Scientist: The target is a DUF5340 domain-containing protein from Cyanophyceae.

Target sequence: MEPIPLPSPIHYELILQLLEKQTMTSVGNNQDLRNQVNQLIITLRKAASQQKRLEEACQVSSIVIDHRWSINHLPDKVDCS

Starting minibinder: KNKEKDIEKQVRENWLLFIQAMIQLIRIIIQFLEDRGDTENLKAIEELHSKYADLLETPGDDPEEMLTALENYHDEFITIIEKIFKQLA

Folding the sequences together gives this model.
Amino acid sequence: MEPIPLPSPIHYELILQLLEKQTMTSVGNNQDLRNQVNQLIITLRKAASQQKRLEEACQVSSIVIDHRWSINHLPDKVDCS
Amino acid sequence: KNKEKDIEKQVRENWLLFIQAMIQLIRIIIQFLEDRGDTENLKAIEELHSKYADLLETPGDDPEEMLTALENYHDEFITIIEKIFKQLA
């Protein structure tokens, strides 16, 4: 069975970090933008949960998952190994 | 059988959900850039918005073509975002 491509969960984590650390700070006192950012954070957490359930379904069916893009955008994850 | 097709459909829907989330994020960034008057980055992110929107409307039947396009767009997105927020720092 060829692996099924899904985005690596790190993409959700990076986007959530961007929203919480950079975007929310940058929108400052604009209440409409702050509300939109909060709603996007909720949507992303729900999407990540839905992907987790899909991954569980793949495991039950013995379908291998290929987590795509796990390395290309991890310069911020340098742990100084 | 139909179980394998159901998984393929769920995988496709998962990627479309990811694209929808990216479009929502880009709309917020567009409004942020408009408020700041950053016309250069705004032009770049608006073009990227159109690419994500086209992919959502017409993802095609070939998953690898969709993923190749999405990977290219996502790389563009990350590059633009790093530039925007490094300039703010």
């Amino acid at each position: 069975m060829e692996p099924i491509p899904l985005p690596s969960p790190i993409h959700y984590e990076l986007i959530l970090q961007l929203l919480e650390k950079q975007t929310m700070t940058s929108v400052g006192n604009n209440q409409d933008l702050r509300n939109q950012v909060n709603q996007l954070i909720i949507t992303l957490r729900k999407a990540a949960s839905q992907q987790k359930r899909l991954e569980e379904a793949c495991q039950v069916s013995s379908i291998v998952i290929d987590h795509r893009w796990s390395i290309n955008h991890l310069p911020d994850k340098v742990d100084c190994s | 059988k139909n179980k394998e097709k159901d998984i393929e459909k769920q995988v496709r829907e998962n990627w479309l959900l990811f694209i929808q989330a990216m479009i929502q994020l880009i709309r917020i960034i567009i409004q942020f850039l408009e408020d700041r008057g950053d016309t250069e980055n705004l032009k770049a992110i608006e073009e990227l918005h159109s690419k994500y929107a086209d992919l959502l409307e017409t993802p095609g039947d070939d998953p690898e073509e969709m993923l190749t396009a999405l990977e290219n767009y996502h790389d563009e997105f990350i590059t633009i975002i790093e530039k925007i927020f490094k300039q703010l720092a």

All structures and outcomes here come from comparing computed predictions, and none is measured.

What happens with D35N, where the binder's aspartate hydrogen-bonds to target N30?

Colleague: The modelled interface is essentially unchanged, so the starting design remains the running best. The asparagine makes no consistent target contact, which suggests that this hydrogen bond contributes little.

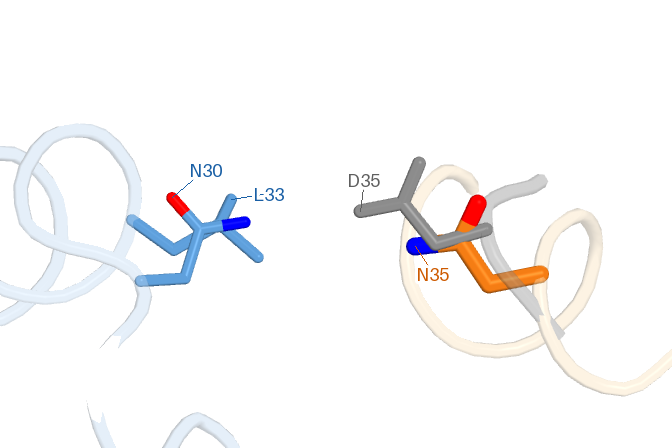
Binder mutation D35N, with the old side chain gray, the new one orange, and target N30 and L33 blue. The close-ups each come from a single predicted structure, whose polar contacts are dashed; only those that persist from model to model count as bonds in the text.

Scientist: In the binder's first helix, W15 hydrogen-bonds to the backbone of target P5 and lies against P5, L6, P7, R68 and W69. What about W15V?

Colleague: That mutant is predicted to bind more weakly, and it cannot be placed reliably on the target. Valine lacks both the broad indole ring and its NH donor, so it probably cannot replace either the packing or the hydrogen bond.

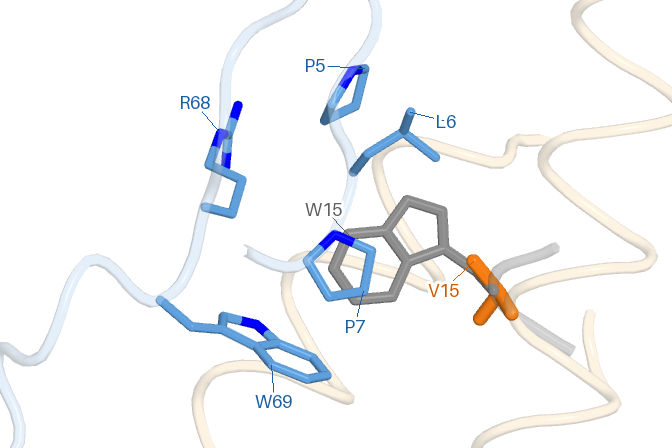
Binder W15V with target P5, L6, P7, R68 and W69.

Scientist: And I28Q with F85L? Binder I28 touches target Q36, V37 and L40, while binder F85 meets target L18 and Q22.

Colleague: The pair is disfavored by the calculation, and its binding position is uncertain. A polar amide may suit the V37 and L40 patch poorly, or leucine may cover less surface than phenylalanine, but the effects cannot be separated.

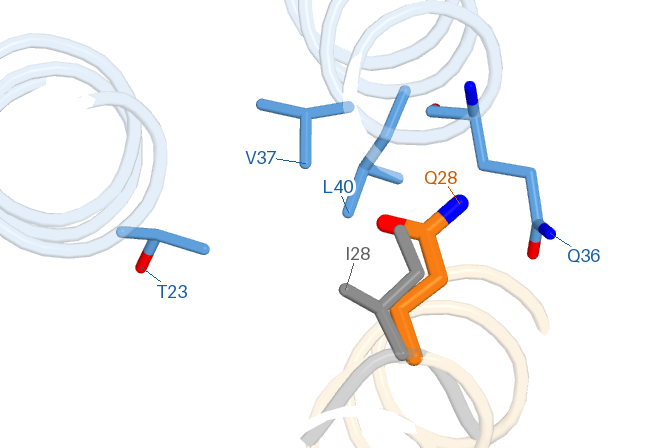
Binder I28Q, laid onto the earlier design's pose, with target T23, Q36, V37 and L40.

Scientist: Binder E4 grazes target M1, and binder L70 rests on target W69. How does E4L with L70F fare?

Colleague: It comes out about level and is not kept. L4 sits against target M1, and F70 still meets W69. Binder M22 gains target I15, while binder N14 and I78 lose target L6 and H73, respectively, so gains and losses may cancel.

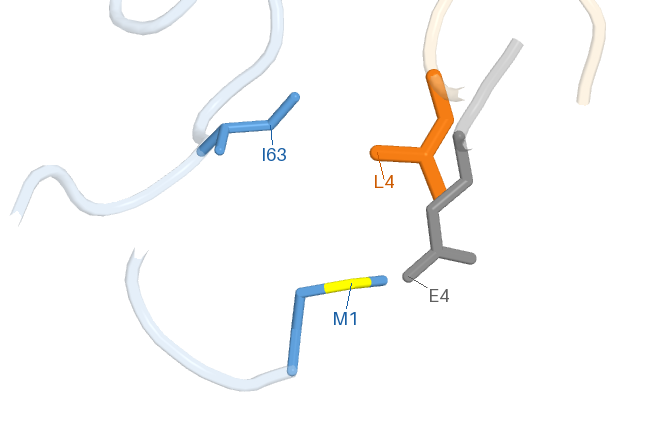
Binder E4L beside target M1 and I63.

Scientist: What about I81T in the binder's third helix, where isoleucine only brushes target L18?

Colleague: Predicted binding is much the same, and the running best stands. Threonine finds no lasting contact, but there was probably little to lose.

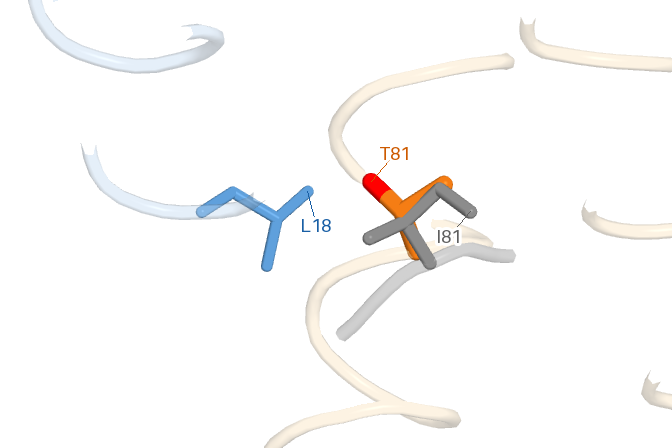
Binder I81T near target L18.

Scientist: Binder N14 touches target L6 and Q51, hydrogen-bonding to the latter. What does N14K do?

Colleague: The modelled interface deteriorates sharply, and no dependable arrangement emerges. My inference is that this site accommodates a neutral amide much better than a long, charged side chain, which is costly to bury.

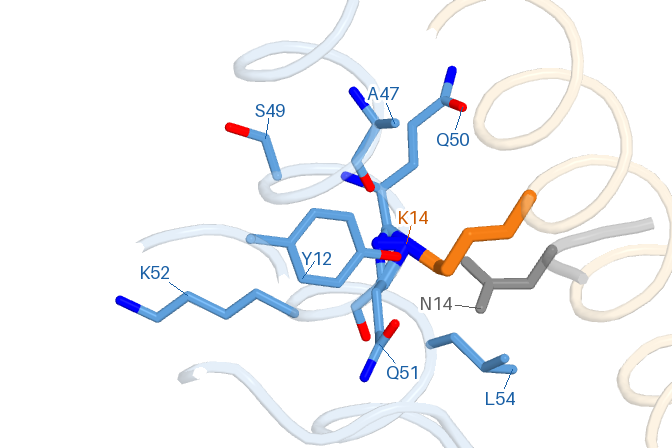
Binder N14K with target Y12, A47, S49, Q50, Q51, K52 and L54.

Scientist: And Q10M, where the binder's glutamine leans on target L54?

Colleague: The calculation has no real preference, so Q10 stays. Methionine keeps the L54 contact, and binder I7 picks up target I4. Either side chain seems to offer enough nonpolar surface for that leucine.

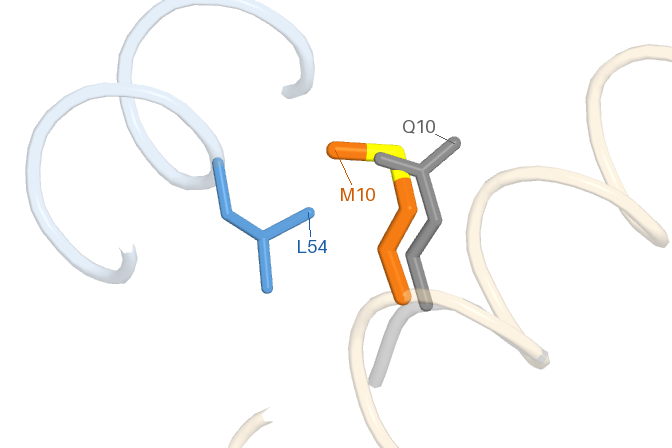
Binder Q10M beside target L54.

Scientist: Binder E71 lies against target W69. How does E71V compare?

Colleague: About equally in the calculation, and it is not carried forward. Valine still touches W69. Binder N14 loses target L6, binder L25 loses target L19, and binder E64 loses its salt bridge to target R68. The contacts don't explain why this costs so little.

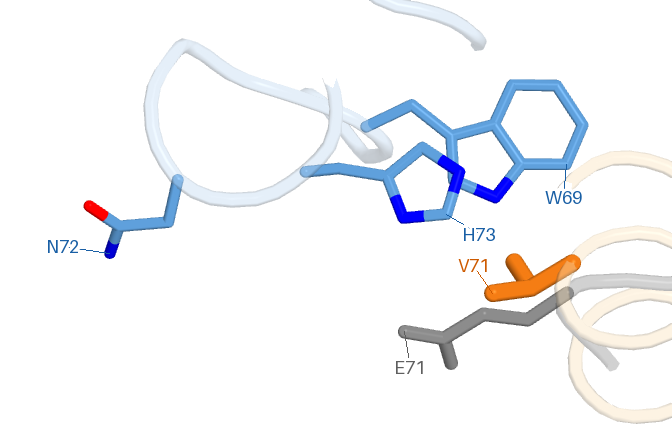
Binder E71V with target W69, N72 and H73.

Scientist: What about I7N with Q24N? Binder I7 contacts target C58, and binder Q24 contacts target L40.

Colleague: Weaker binding is predicted, with no trustworthy placement of the binder. Asparagine is more polar than isoleucine and shorter than glutamine, so either mutation could reduce nonpolar packing.

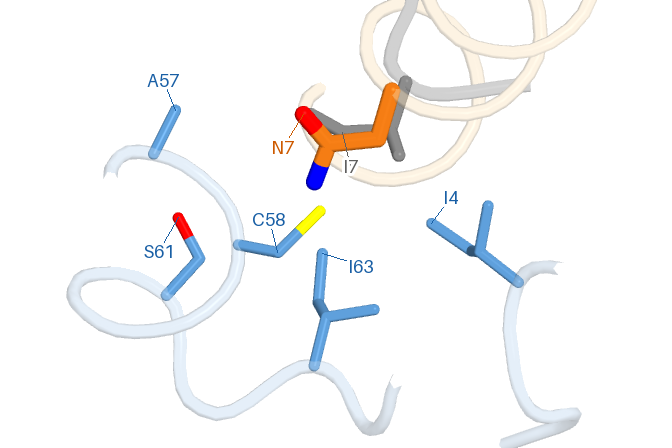
Binder I7N with target I4, A57, C58, S61 and I63.

Scientist: Binder L25 sits against target L19 and L40. What happens with L25F?

Colleague: The modelled interface improves greatly, and this mutant becomes the running best. Phenylalanine keeps those neighbors and also reaches target I15, L18 and T23, apparently filling a largely hydrophobic groove that leucine leaves partly empty. Binder M22 and H74 also gain target I15, and binder F32 gains target V27, although binder I78 and F85 lose target H73 and L18, respectively.

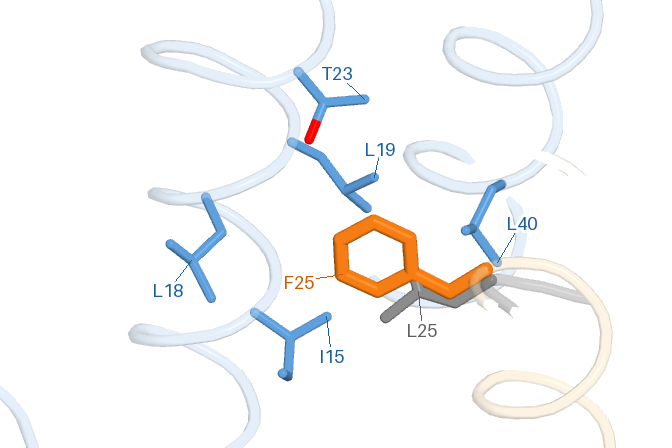
Binder L25F among target I15, L18, L19, T23 and L40.

Scientist: With F25 in place, binder D75 touches target H73. What does D75F do?

Colleague: Predicted binding hardly moves, so D75 stays. The ring reaches target H11 and W69 as well as H73, so a wider spread of contacts is no guarantee of a gain.

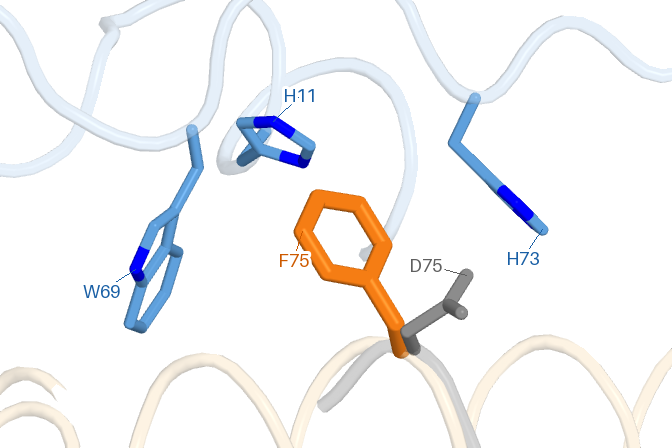
Binder D75F with target H11, W69 and H73.

Scientist: And L67S, where the binder's leucine rests on target P5?

Colleague: It is favored by the calculation and joins L25F in the running best. Serine hydrogen-bonds to target W69 through both side chain and backbone. Binder N14 gains target L54 and binder H74 gains packing against target H11, while binder D75 loses target H73. A small polar residue probably satisfies groups here that leucine's side chain cannot.

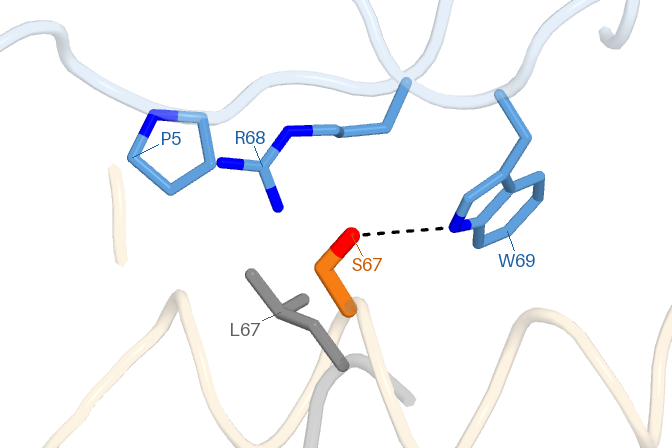
Binder L67S with target P5, R68 and W69.

Scientist: Nearby, binder E64 forms a salt bridge with target R68. What about E64Y?

Colleague: The modelled interface deteriorates. Tyrosine lies along target E2, P3 and P5 and hydrogen-bonds to the P3 backbone, while binder T68 bonds to target R68. However, the salt bridge is gone, and binder N14, W15 and F18 lose target L54, R68 and P7, respectively. Since the E71V mutant loses that bridge without penalty, the disturbed packing may matter as well as the charge.

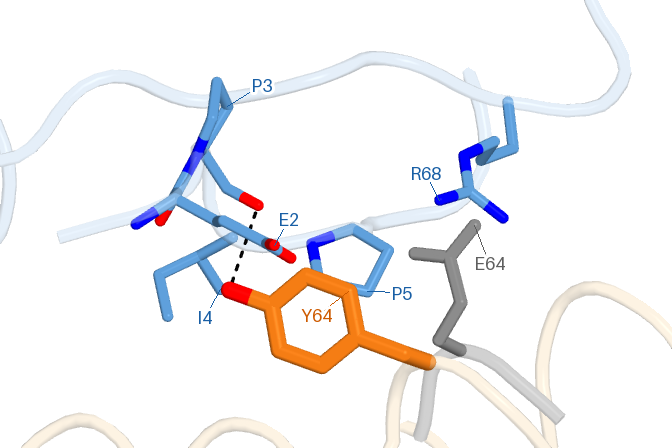
Binder E64Y with target E2, P3, I4, P5 and R68.

Scientist: How does Q24E fare, given that the binder's glutamine touches target L40?

Colleague: The calculation rates it about the same, and Q24 is retained. Glutamate has a similar length and keeps the L40 contact, which seems indifferent to the charge at its tip.

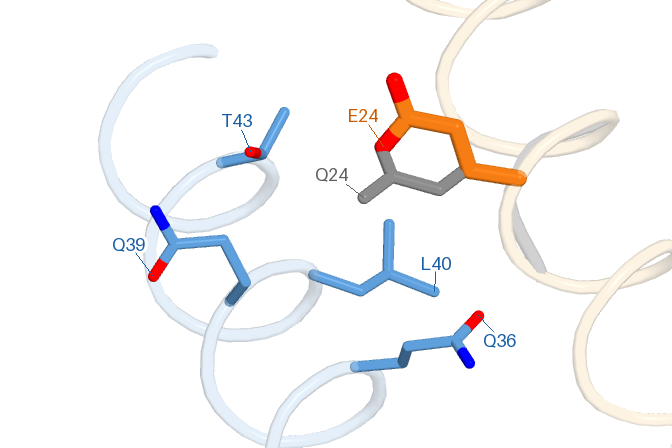
Binder Q24E with target Q36, Q39, L40 and T43.

Scientist: What about E4R with N14Q? Binder E4 now rests on target M1, and binder N14 touches target L6, Q51 and L54, hydrogen-bonding to Q51.

Colleague: This mutant is predicted to bind more tightly, and both mutations enter the running best. R4 contacts target M1, I4 and I63 and hydrogen-bonds to the E2 backbone. Q14 still touches target L6 and Q51, but now bonds to Y12, Q50 and the backbone of A47. Binder Q31 also gains a hydrogen bond to target D32. Glutamine may reach these new partners without lysine's charge, but arginine's contacts could matter too, so neither gets sole credit.

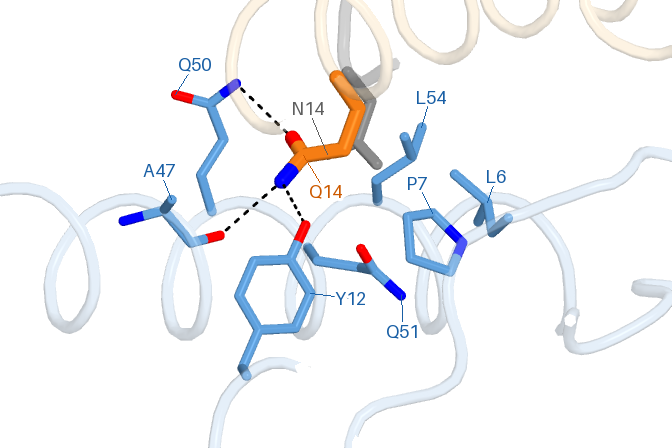
Binder N14Q with target L6, P7, Y12, A47, Q50, Q51 and L54.

Scientist: Binder T68 has no regular partner on the target. What does T68D do?

Colleague: The modelled interface is neither better nor worse, so T68 stays. Aspartate forms a salt bridge with target R68, and binder F18 gains target I15. Binder M22 loses I15 and binder H74 loses its hydrogen bond to target H11, perhaps offsetting those gains.

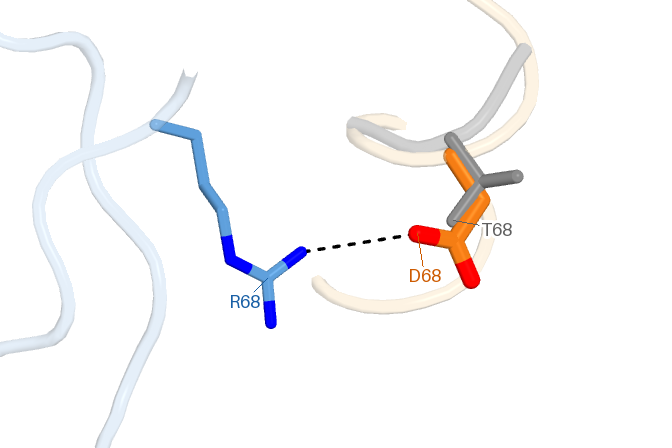
Binder T68D beside target R68.

Scientist: And F25G? The binder's ring contacts target I15, L18, L19, T23 and L40.

Colleague: It is strongly disfavored by the calculation. Glycine only skims L40. Binder F18 loses target H11, and binder Q31 and S67 lose hydrogen bonds to target D32 and W69, respectively. Together with L25F, this suggests that the groove rewards hydrophobic bulk, though glycine may also loosen the helix.

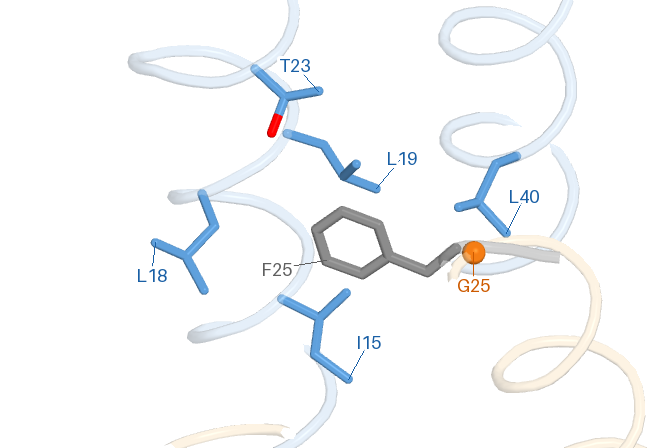
Binder F25G among target I15, L18, L19, T23 and L40.

Scientist: Binder A21 sits against target L44, and binder L88 just reaches target S26. What about A21S with L88Q?

Colleague: The pair is predicted to bind more weakly and is dropped. Both positions keep their contacts, while binder F32 loses target V27. A hydroxyl beside L44 may be unfavorable, but the contacts don't establish which mutation is responsible.

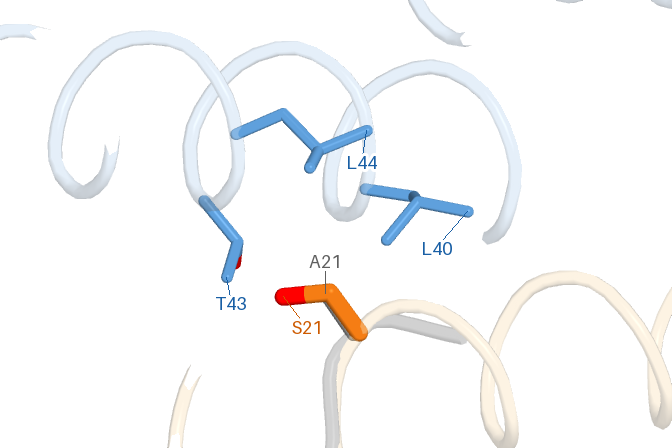
Binder A21S with target L40, T43 and L44.

Scientist: Which design is best overall?

Colleague: The one carrying E4R, N14Q, L25F and L67S. Its interface is modelled with confidence, and the calculation favors it over the start by a large margin.

Final sequence: KNKRKDIEKQVREQWLLFIQAMIQFIRIIIQFLEDRGDTENLKAIEELHSKYADLLETPGDDPEEMSTALENYHDEFITIIEKIFKQLA

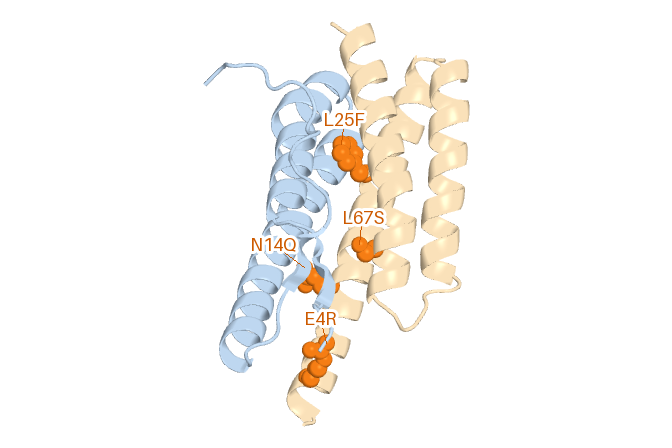
The whole final complex, with the target pale blue, the binder pale orange, and the side chains from E4R, N14Q, L25F and L67S as orange spheres.

Scientist: So what does this target want from a binder?

Colleague: The predictions favor large aromatics on the binder's first helix: F25 in the groove around target I15, L18, L19 and L40, and W15 against target P5 to P7, R68 and W69. Nonpolar binder residues I7, A21 and I28 appear to support them, although that evidence comes from paired mutations.

They also favor well-placed polar groups: a small hydrogen-bonding serine at binder position 67 beside target W69, glutamate over tyrosine at 64, and a neutral amide at 14, with glutamine there preferred in combination with arginine at 4.

They argue against shrinking either aromatic anchor or putting lysine at 14 and, less certainly, against making the supporting residues polar. The substitutions tried at binder positions 10, 35, 68, 71, 75 and 81 make little predicted difference, even when they add a salt bridge or a ring.